The target was the RNA polymerase sigma-70 region 2 domain-containing protein from Segetibacter aerophilus.

Target sequence: MTKSKIMRSSVEEDLLKVLLNNPSDGITELYDVYASVIYGSILKTVNDTDKASDILLEVFKEFIARVKAAQIGEETIFFCLYKIAQRIK

Starting minibinder: MSEYMKKLLENAPKMSVEEAARKFEEFIKSKKGVLTDEDITDILAALIKLRKIFGPEFEEYLKKLRKAQ

Computed backbone of the complex, before any changes:
Amino acid sequence: MTKSKIMRSSVEEDLLKVLLNNPSDGITELYDVYASVIYGSILKTVNDTDKASDILLEVFKEFIARVKAAQIGEETIFFCLYKIAQRIK
Amino acid sequence: MSEYMKKLLENAPKMSVEEAARKFEEFIKSKKGVLTDEDITDILAALIKLRKIFGPEFEEYLKKLRKAQ
Repeated sequence: MTKSKIMRSSVEEDLLKVLLNNPSDGITELYDVYASVIYGSILKTVNDTDKASDILLEVFKEFIARVKAAQIGEETIFFCLYKIAQRIK
Repeated sequence: MSEYMKKLLENAPKMSVEEAARKFEEFIKSKKGVLTDEDITDILAALIKLRKIFGPEFEEYLKKLRKAQ
């Protein structure tokens, strides 16, 4: 079976729905799935754990705000988070 | 940040991961499903700090608490 990564998966769409309908569960799951990989990416750039943590907080805050405003487009959740992280640093 | 969450984060290094997860979940439950933007910020800040203190076990215990409900 061939997998496509052009657009968000149904699993990712379900997570976005949980973020809107049950924010505490959604935020926790979003963090659990993506925090480590995004933090690692940030840390490689800034090489400062406290600074990387501050940026990680801002990345997730901005992403959640965009989801609530329906402003995240069609990209994968990872790519959205990564792009926000690139902008903030 | 709420005073509850400030106290939790100040005391967390002296807690077990189980106690920290229970207190975090108590904060969530006190909101009764309604989260302000300030609550979202507090939750994220706490997740980041508690993950630093306890490692990935924090999320594992949190999942256990939510599953038991």

Every structure and binding outcome described here was predicted by computation, and none was measured.

The first mutant carried A45V in helix 3 of the binder, where alanine only grazed the target's L57. Predicted binding was essentially unchanged, and the starting design remained the reference. Valine rested more fully against L57, but this added hydrophobic contact apparently counted for little.

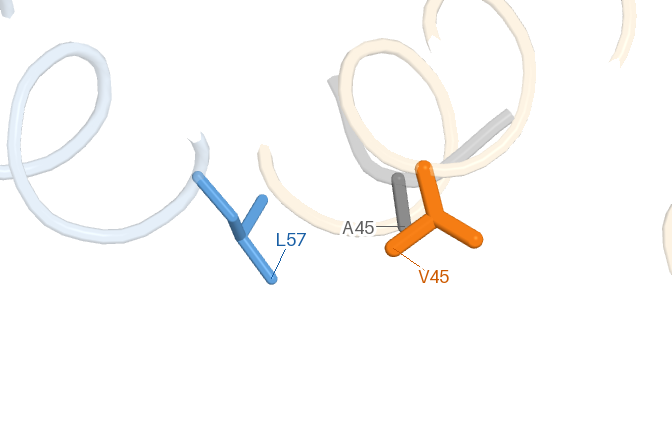
The A45V swap near target L57, with the old side chain in gray, the new one in orange and target residues in blue. Each close-up shows one of several predicted models, with close polar atoms joined by dashes; the text goes by what most predictions agree on, which may be fewer bonds.

The next mutant combined L35G, I43L and R66A. The binder's loop residue L35 lay against target P23 and S24, I43 brushed target I27, and R66 formed a salt bridge with target D25 and a hydrogen bond to T28. The result was a large predicted loss. No binding arrangement could be modelled reliably; removing the leucine and arginine side chains may have left this patch with too little support.

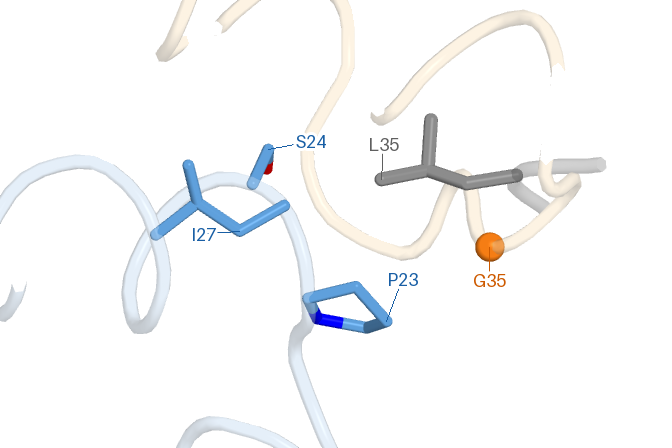
The L35G swap with target P23, S24 and I27.

L44H, R51I and E59P were tried together. Binder L44 sat among the target's I27, L57, F60, K61 and I64, while R51 and E59 leaned on target Y31, with R51 also hydrogen-bonding to S36. Predicted binding was greatly reduced, and the binder could not be placed with confidence. A polar ring in a hydrophobic patch and a proline within a helix were both plausible causes.

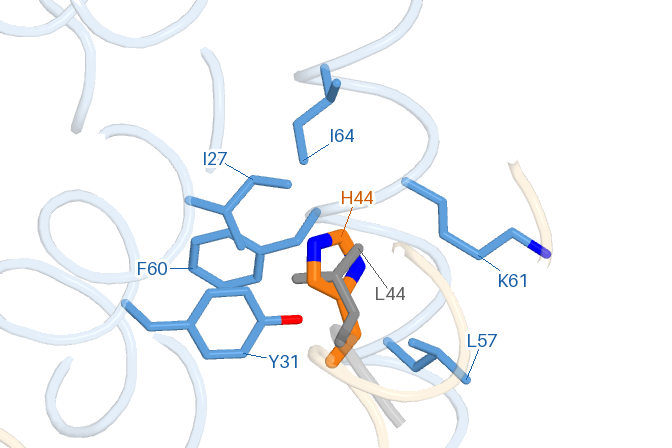
The L44H swap amid target I27, Y31, L57, F60, K61 and I64.

L62Q replaced a helix 4 leucine that made only glancing contact with target T28. This mutant was superior by the score and became the reference. Glutamine engaged T28 just as lightly, while binder K63 lost its salt bridge to target D32 and R66 its hydrogen bond to T28. The contacts did not explain the gain.

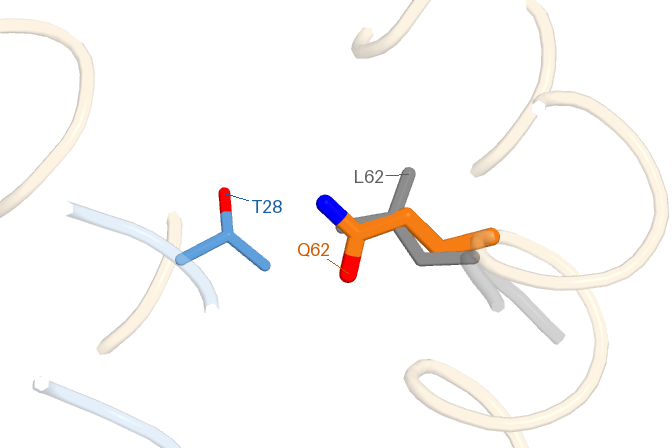
The L62Q swap beside target T28.

R66Y altered an arginine that, in this reference, only skimmed the target's D25 and T28. The swap was expected to reduce affinity. Tyrosine lay against D25, binder R51 gained a hydrogen bond to target S36, and K63 met target D32. These additions perhaps failed to offset the removal of a positive charge near an acidic residue.

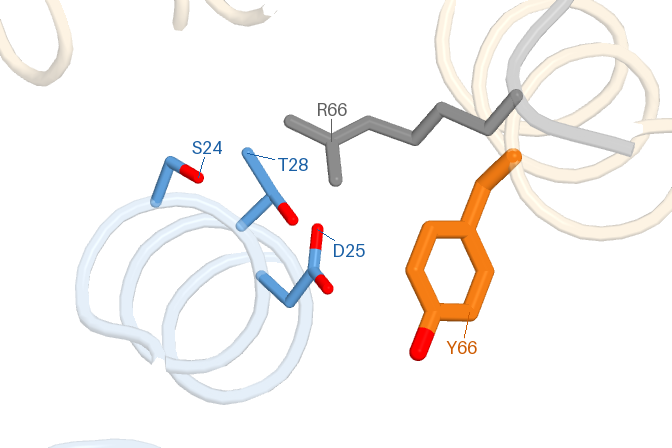
The R66Y swap with target S24, D25 and T28.

L35R, T41I and L44F changed the loop leucine on target P23 and S24, the threonine against target K61, and the leucine contacting target I27, L57, F60 and K61. The mutant was far inferior by the score and gave no dependable model of the complex. Crowding by phenylalanine or the new charge in the loop may have contributed, but the swaps could not be judged separately.

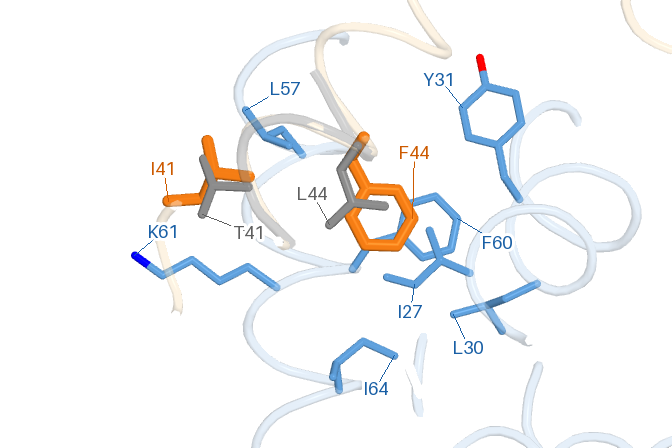
The L44F and T41I swaps with target residues including I27, L57, F60 and K61.

L47F enlarged a helix 3 residue that rested against the target's Y31. This swap alone brought a large predicted loss and left the binding mode uncertain. Since both side chains are hydrophobic, the likely difficulty was shape, with a rigid ring fitting poorly into space that suited leucine.

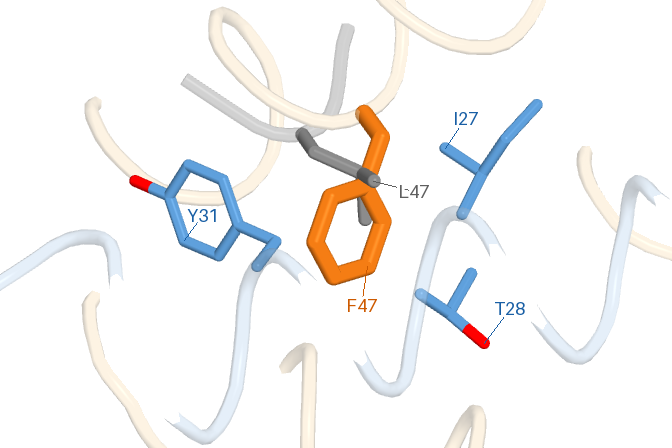
The L47F swap with target I27, T28 and Y31.

Another mutant brought together I28L, A46G and K52R. Binder I28 touched target S24, A46 had no consistent partner on the target, and K52 hydrogen-bonded to target S53. Predicted binding was improved, and all three swaps entered the reference. R52 formed a salt bridge with target D50 and a hydrogen bond to T49, whereas L28 only grazed the target and G46 stayed clear. Binder T41 gained a hydrogen bond to target K61 and I43 settled against target S24 and I27, although other contacts lapsed, including the bridge from D37 to target K68. Arginine's reach and broad hydrogen-bonding group offered a plausible, unisolated explanation.

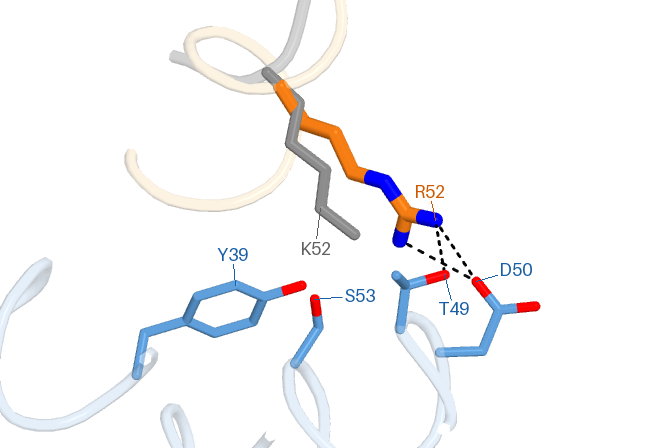
The K52R swap with target Y39, T49, D50 and S53.

T41M, L44K and R66L followed. In the reference, T41 hydrogen-bonded to target K61, L44 occupied the target's hydrophobic patch around I27 and F60, and R66 again engaged target D25 and T28. The combination was expected to reduce affinity sharply, and no trustworthy placement emerged. Burying lysine's charge was probably costly, and the other two swaps removed polar groups that had partners.

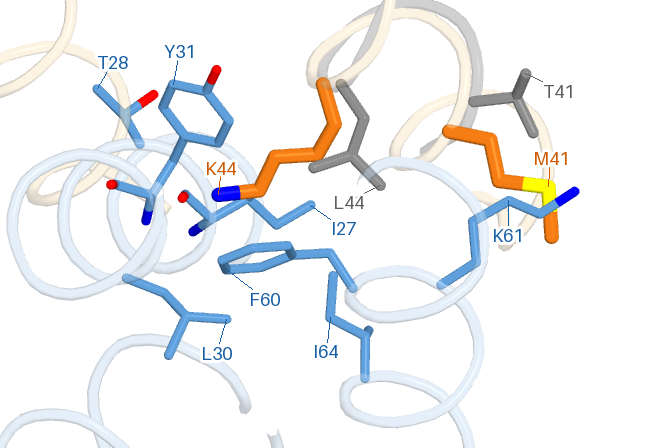
The L44K and T41M swaps laid onto the earlier design's pose, with target residues including I27, F60, K61 and I64.

L35H, L44Y and E59Q replaced a leucine on target P23, the leucine in that same hydrophobic patch, and a glutamate close to the like charge of target D32. A large predicted loss resulted. Yet new hydrogen bonds appeared: H35 made a backbone-mediated one with target K68, Y44 reached the backbone of target I27, and Q59 bonded to D32. Binder I43 lost contact with target S24. The new bonds may not have repaid the cost of accommodating a bulky, partly polar tyrosine.

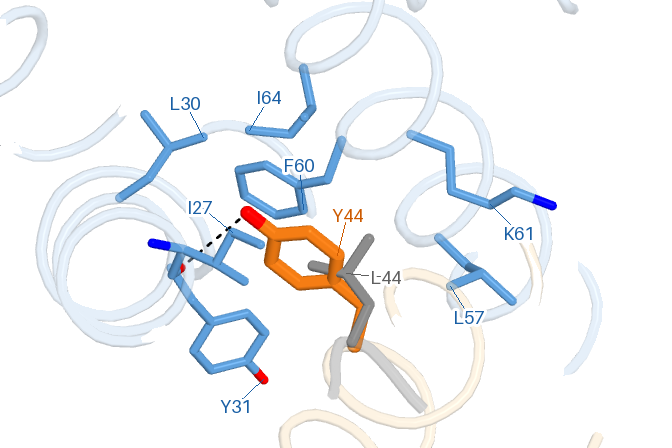
The L44Y swap with target residues including I27, Y31, L57 and F60.

F54N, Q62L and K67E involved more peripheral binder positions: F54 and K67 had no lasting target contact, and Q62 brushed target T28. This mutant showed a predicted gain and became the reference, restoring the original leucine at position 62. None of the new residues held a steady contact with the target. Elsewhere, binder K31 and L47 gained backbone hydrogen bonds with target S24 and Y31, respectively, and I48 reached target S53. Binder R51 gave up its contacts with Y31 and D32, while E59 no longer sat near D32's negative charge. The benefit seemed indirect, perhaps a small reseating of the helices.

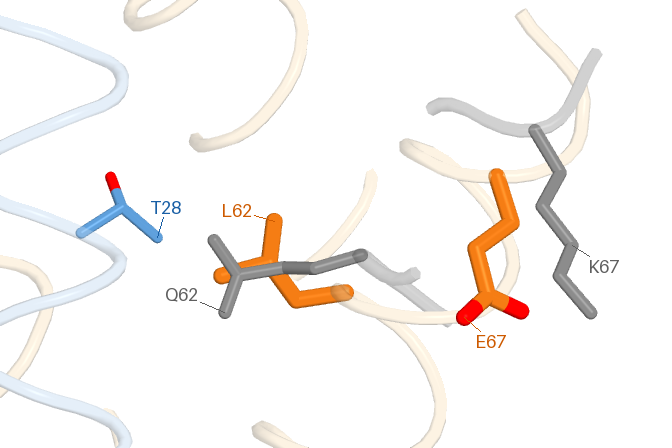
The Q62L and K67E swaps with target T28.

R52M, E59Q and R66N exchanged charged residues for neutral ones. The arginines had formed salt bridges with target D50 and D25, respectively, and E59 had rested on and hydrogen-bonded to target Y31. Predicted binding was reduced. M52 lay against target T49, Q59 scarcely reached Y31, and N66 had no regular partner. The loss was consistent with a useful role for these polar interactions, without showing which mattered most.

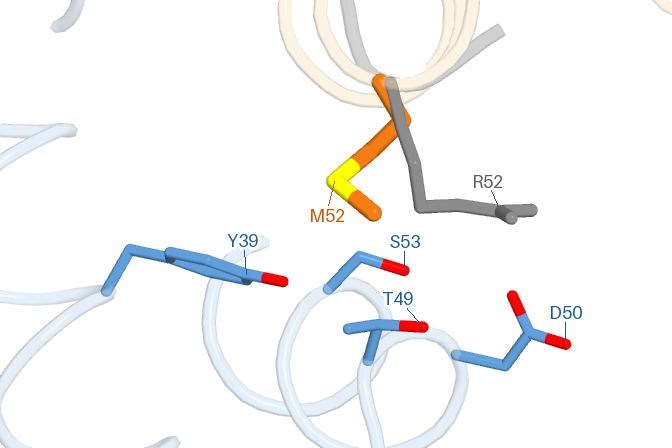
The R52M swap with target Y39, T49, D50 and S53.

G33A, L47I and R52A were then combined. Binder G33 skimmed target P23, L47 lay against target T28 and Y31 with a backbone hydrogen bond to the latter, and R52 paired with target D50. By the score, the mutant was far inferior. I47 kept the packing without the hydrogen bond, and A52 lost the salt bridge. The bonds from binder K31 to target S24 and from E59 to Y31 also disappeared. Isoleucine's branching near the backbone may have disturbed the fit, compounding the missing charge.

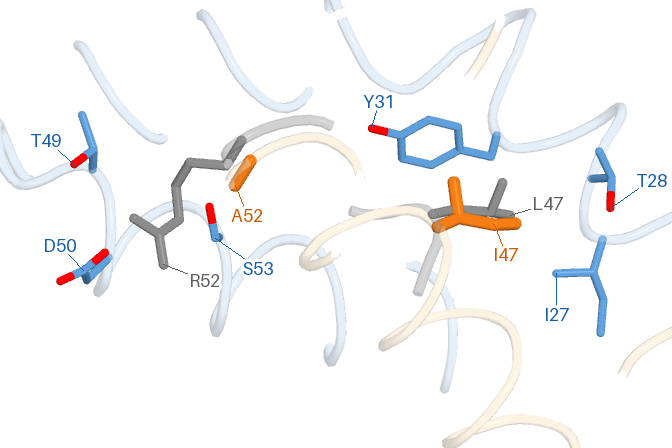
The L47I and R52A swaps with target residues including T28, Y31 and D50.

K31P changed a binder loop residue that shared a backbone hydrogen bond with target S24. The outcome was a predicted loss. Proline made no stable target contact; it lacks an amide hydrogen and restricts backbone geometry, either of which could have cost the bond.

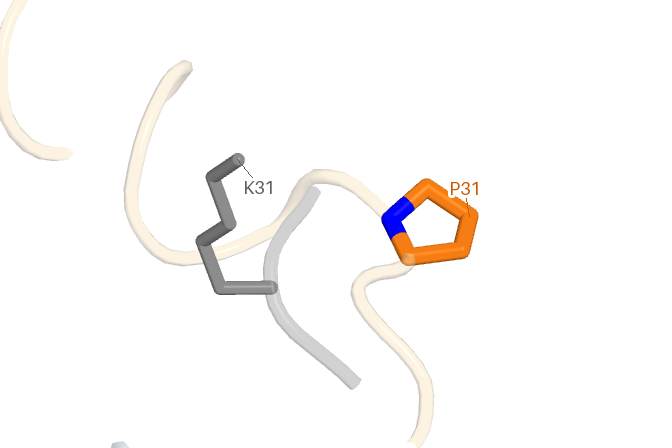
The K31P swap with the old binder laid onto the new pose and no target residue near enough to be drawn.

E59Y put an aromatic residue in place of the glutamate that lay against and hydrogen-bonded to target Y31. The mutant was inferior by the score. Tyrosine preserved both kinds of contact, but binder L47 lost its backbone hydrogen bond with Y31. The larger side chain may have kept its own interactions at a neighbour's expense.

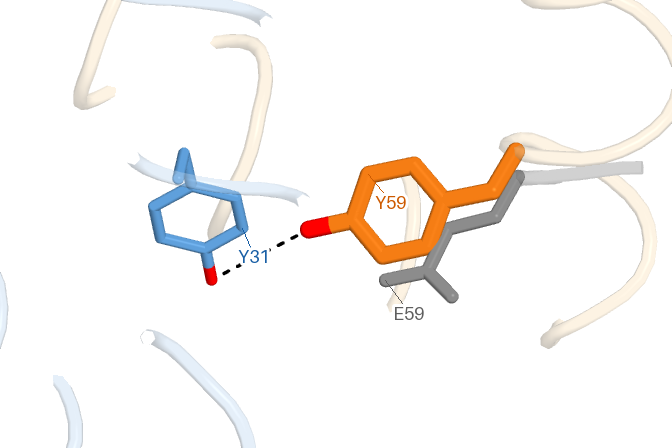
The E59Y swap beside target Y31.

A45L, L47Q and E59D altered the alanine at the edge of target L57 and two residues that held target Y31. Predicted binding was strongly reduced. L45 packed against L57, but Q47 kept only its packing on Y31, losing target T28 and the backbone bond, and D59 had no persistent contact. A polar side chain at position 47 and a shorter one at 59 probably loosened the fit around Y31.

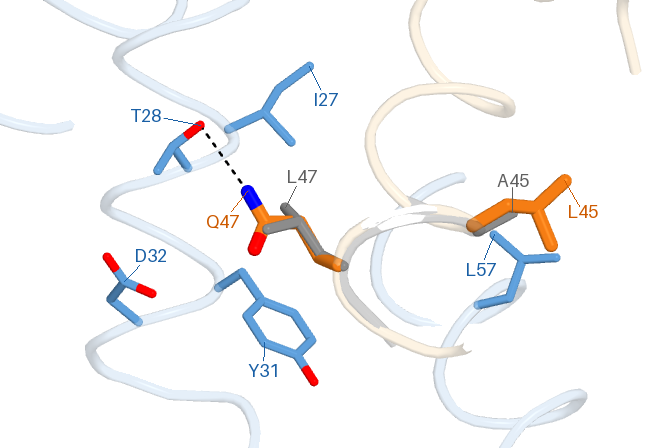
The L47Q and A45L swaps with target I27, T28, Y31, D32 and L57.

G33A, L35A and L44F revisited the loop, where G33 grazed target P23 and L35 covered P23 and S24, along with the leucine on target I27, L57, F60 and K61. These swaps were expected to reduce affinity. A33 lightly touched target N21 and P23, and A35 retained only P23. F44 reached target L30 and I64 but left L57 and K61, while binder K31 and T41 lost their hydrogen bonds to the target. The ring could thus be accommodated, though apparently in a different position from leucine.

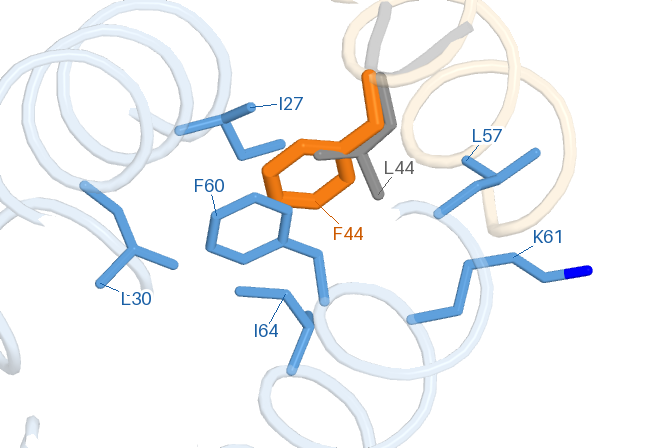
The L44F swap amid target I27, L30, L57, F60, K61 and I64.

L28F, I48R and K49R were made together. Binder L28 brushed target S24 and T28, I48 nestled among target Y31, S53, L56 and L57, and K49 formed a salt bridge with target D54. The predicted loss was large. The binder shifted, with F28 making a backbone hydrogen bond to S24, R48 bonding to S53 and taking over D54, and R49 disengaging. Hydrogen bonds from binder K31, L47 and E59 vanished. Arginine at a largely hydrophobic site may have drawn the binder out of register as it reached polar partners.

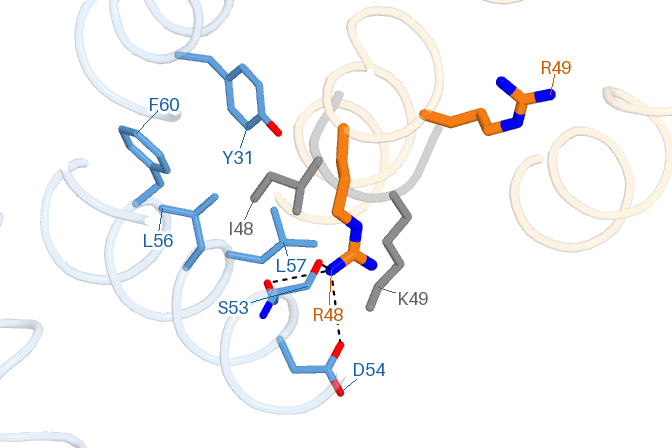
The I48R and K49R swaps with target Y31, S53, D54, L56, L57 and F60.

The best design overall was the reference established by F54N, Q62L and K67E. Far superior to the start by the score, and with a confidently predicted interface, it carried the net swaps I28L, A46G, K52R, F54N and K67E.

Final sequence: MSEYMKKLLENAPKMSVEEAARKFEEFLKSKKGVLTDEDITDILAGLIKLRRINGPEFEEYLKKLREAQ

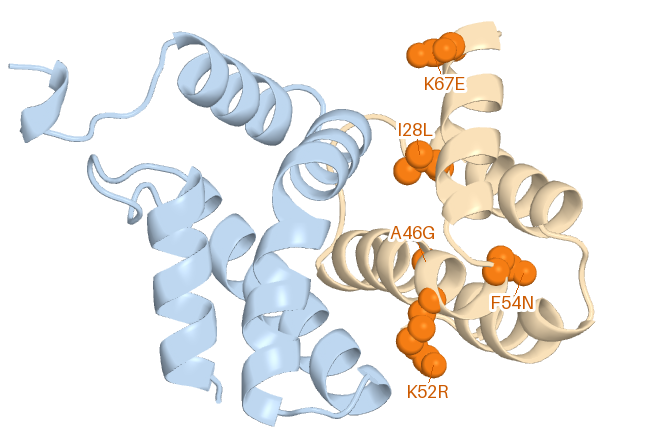
The whole final complex, with the target in pale blue, the binder in pale orange and side chains that differ from the start as orange spheres.

For this target, the predictions favored an aliphatic face on binder helix 3. I40, I43, L44, L47 and I48 covered the target surface formed chiefly by I27, Y31, L56, L57, F60 and I64. The preference for leucine over phenylalanine at position 47 was shown by a single swap. Every mutant that replaced L44 or I48 also fared worse, although each carried other changes.

Around that face, the predictions favored complementary charges, pairing binder R52 with target D50, R66 with D25, K49 with D54 and D37 with K68. They also favored binder glutamate at position 59 against target Y31, threonine at 41 bonded to target K61, and a loop that kept L35 on target P23 and S24 and preserved the backbone bond from K31 to S24. The changes to avoid, by these predictions, were rings, polar groups or charges at binder positions 44 and 47, a charge at 48, proline at 31, and loss of the arginines at 52 and 66. Extra contacts were not enough for a predicted gain when they came at the expense of the existing fit.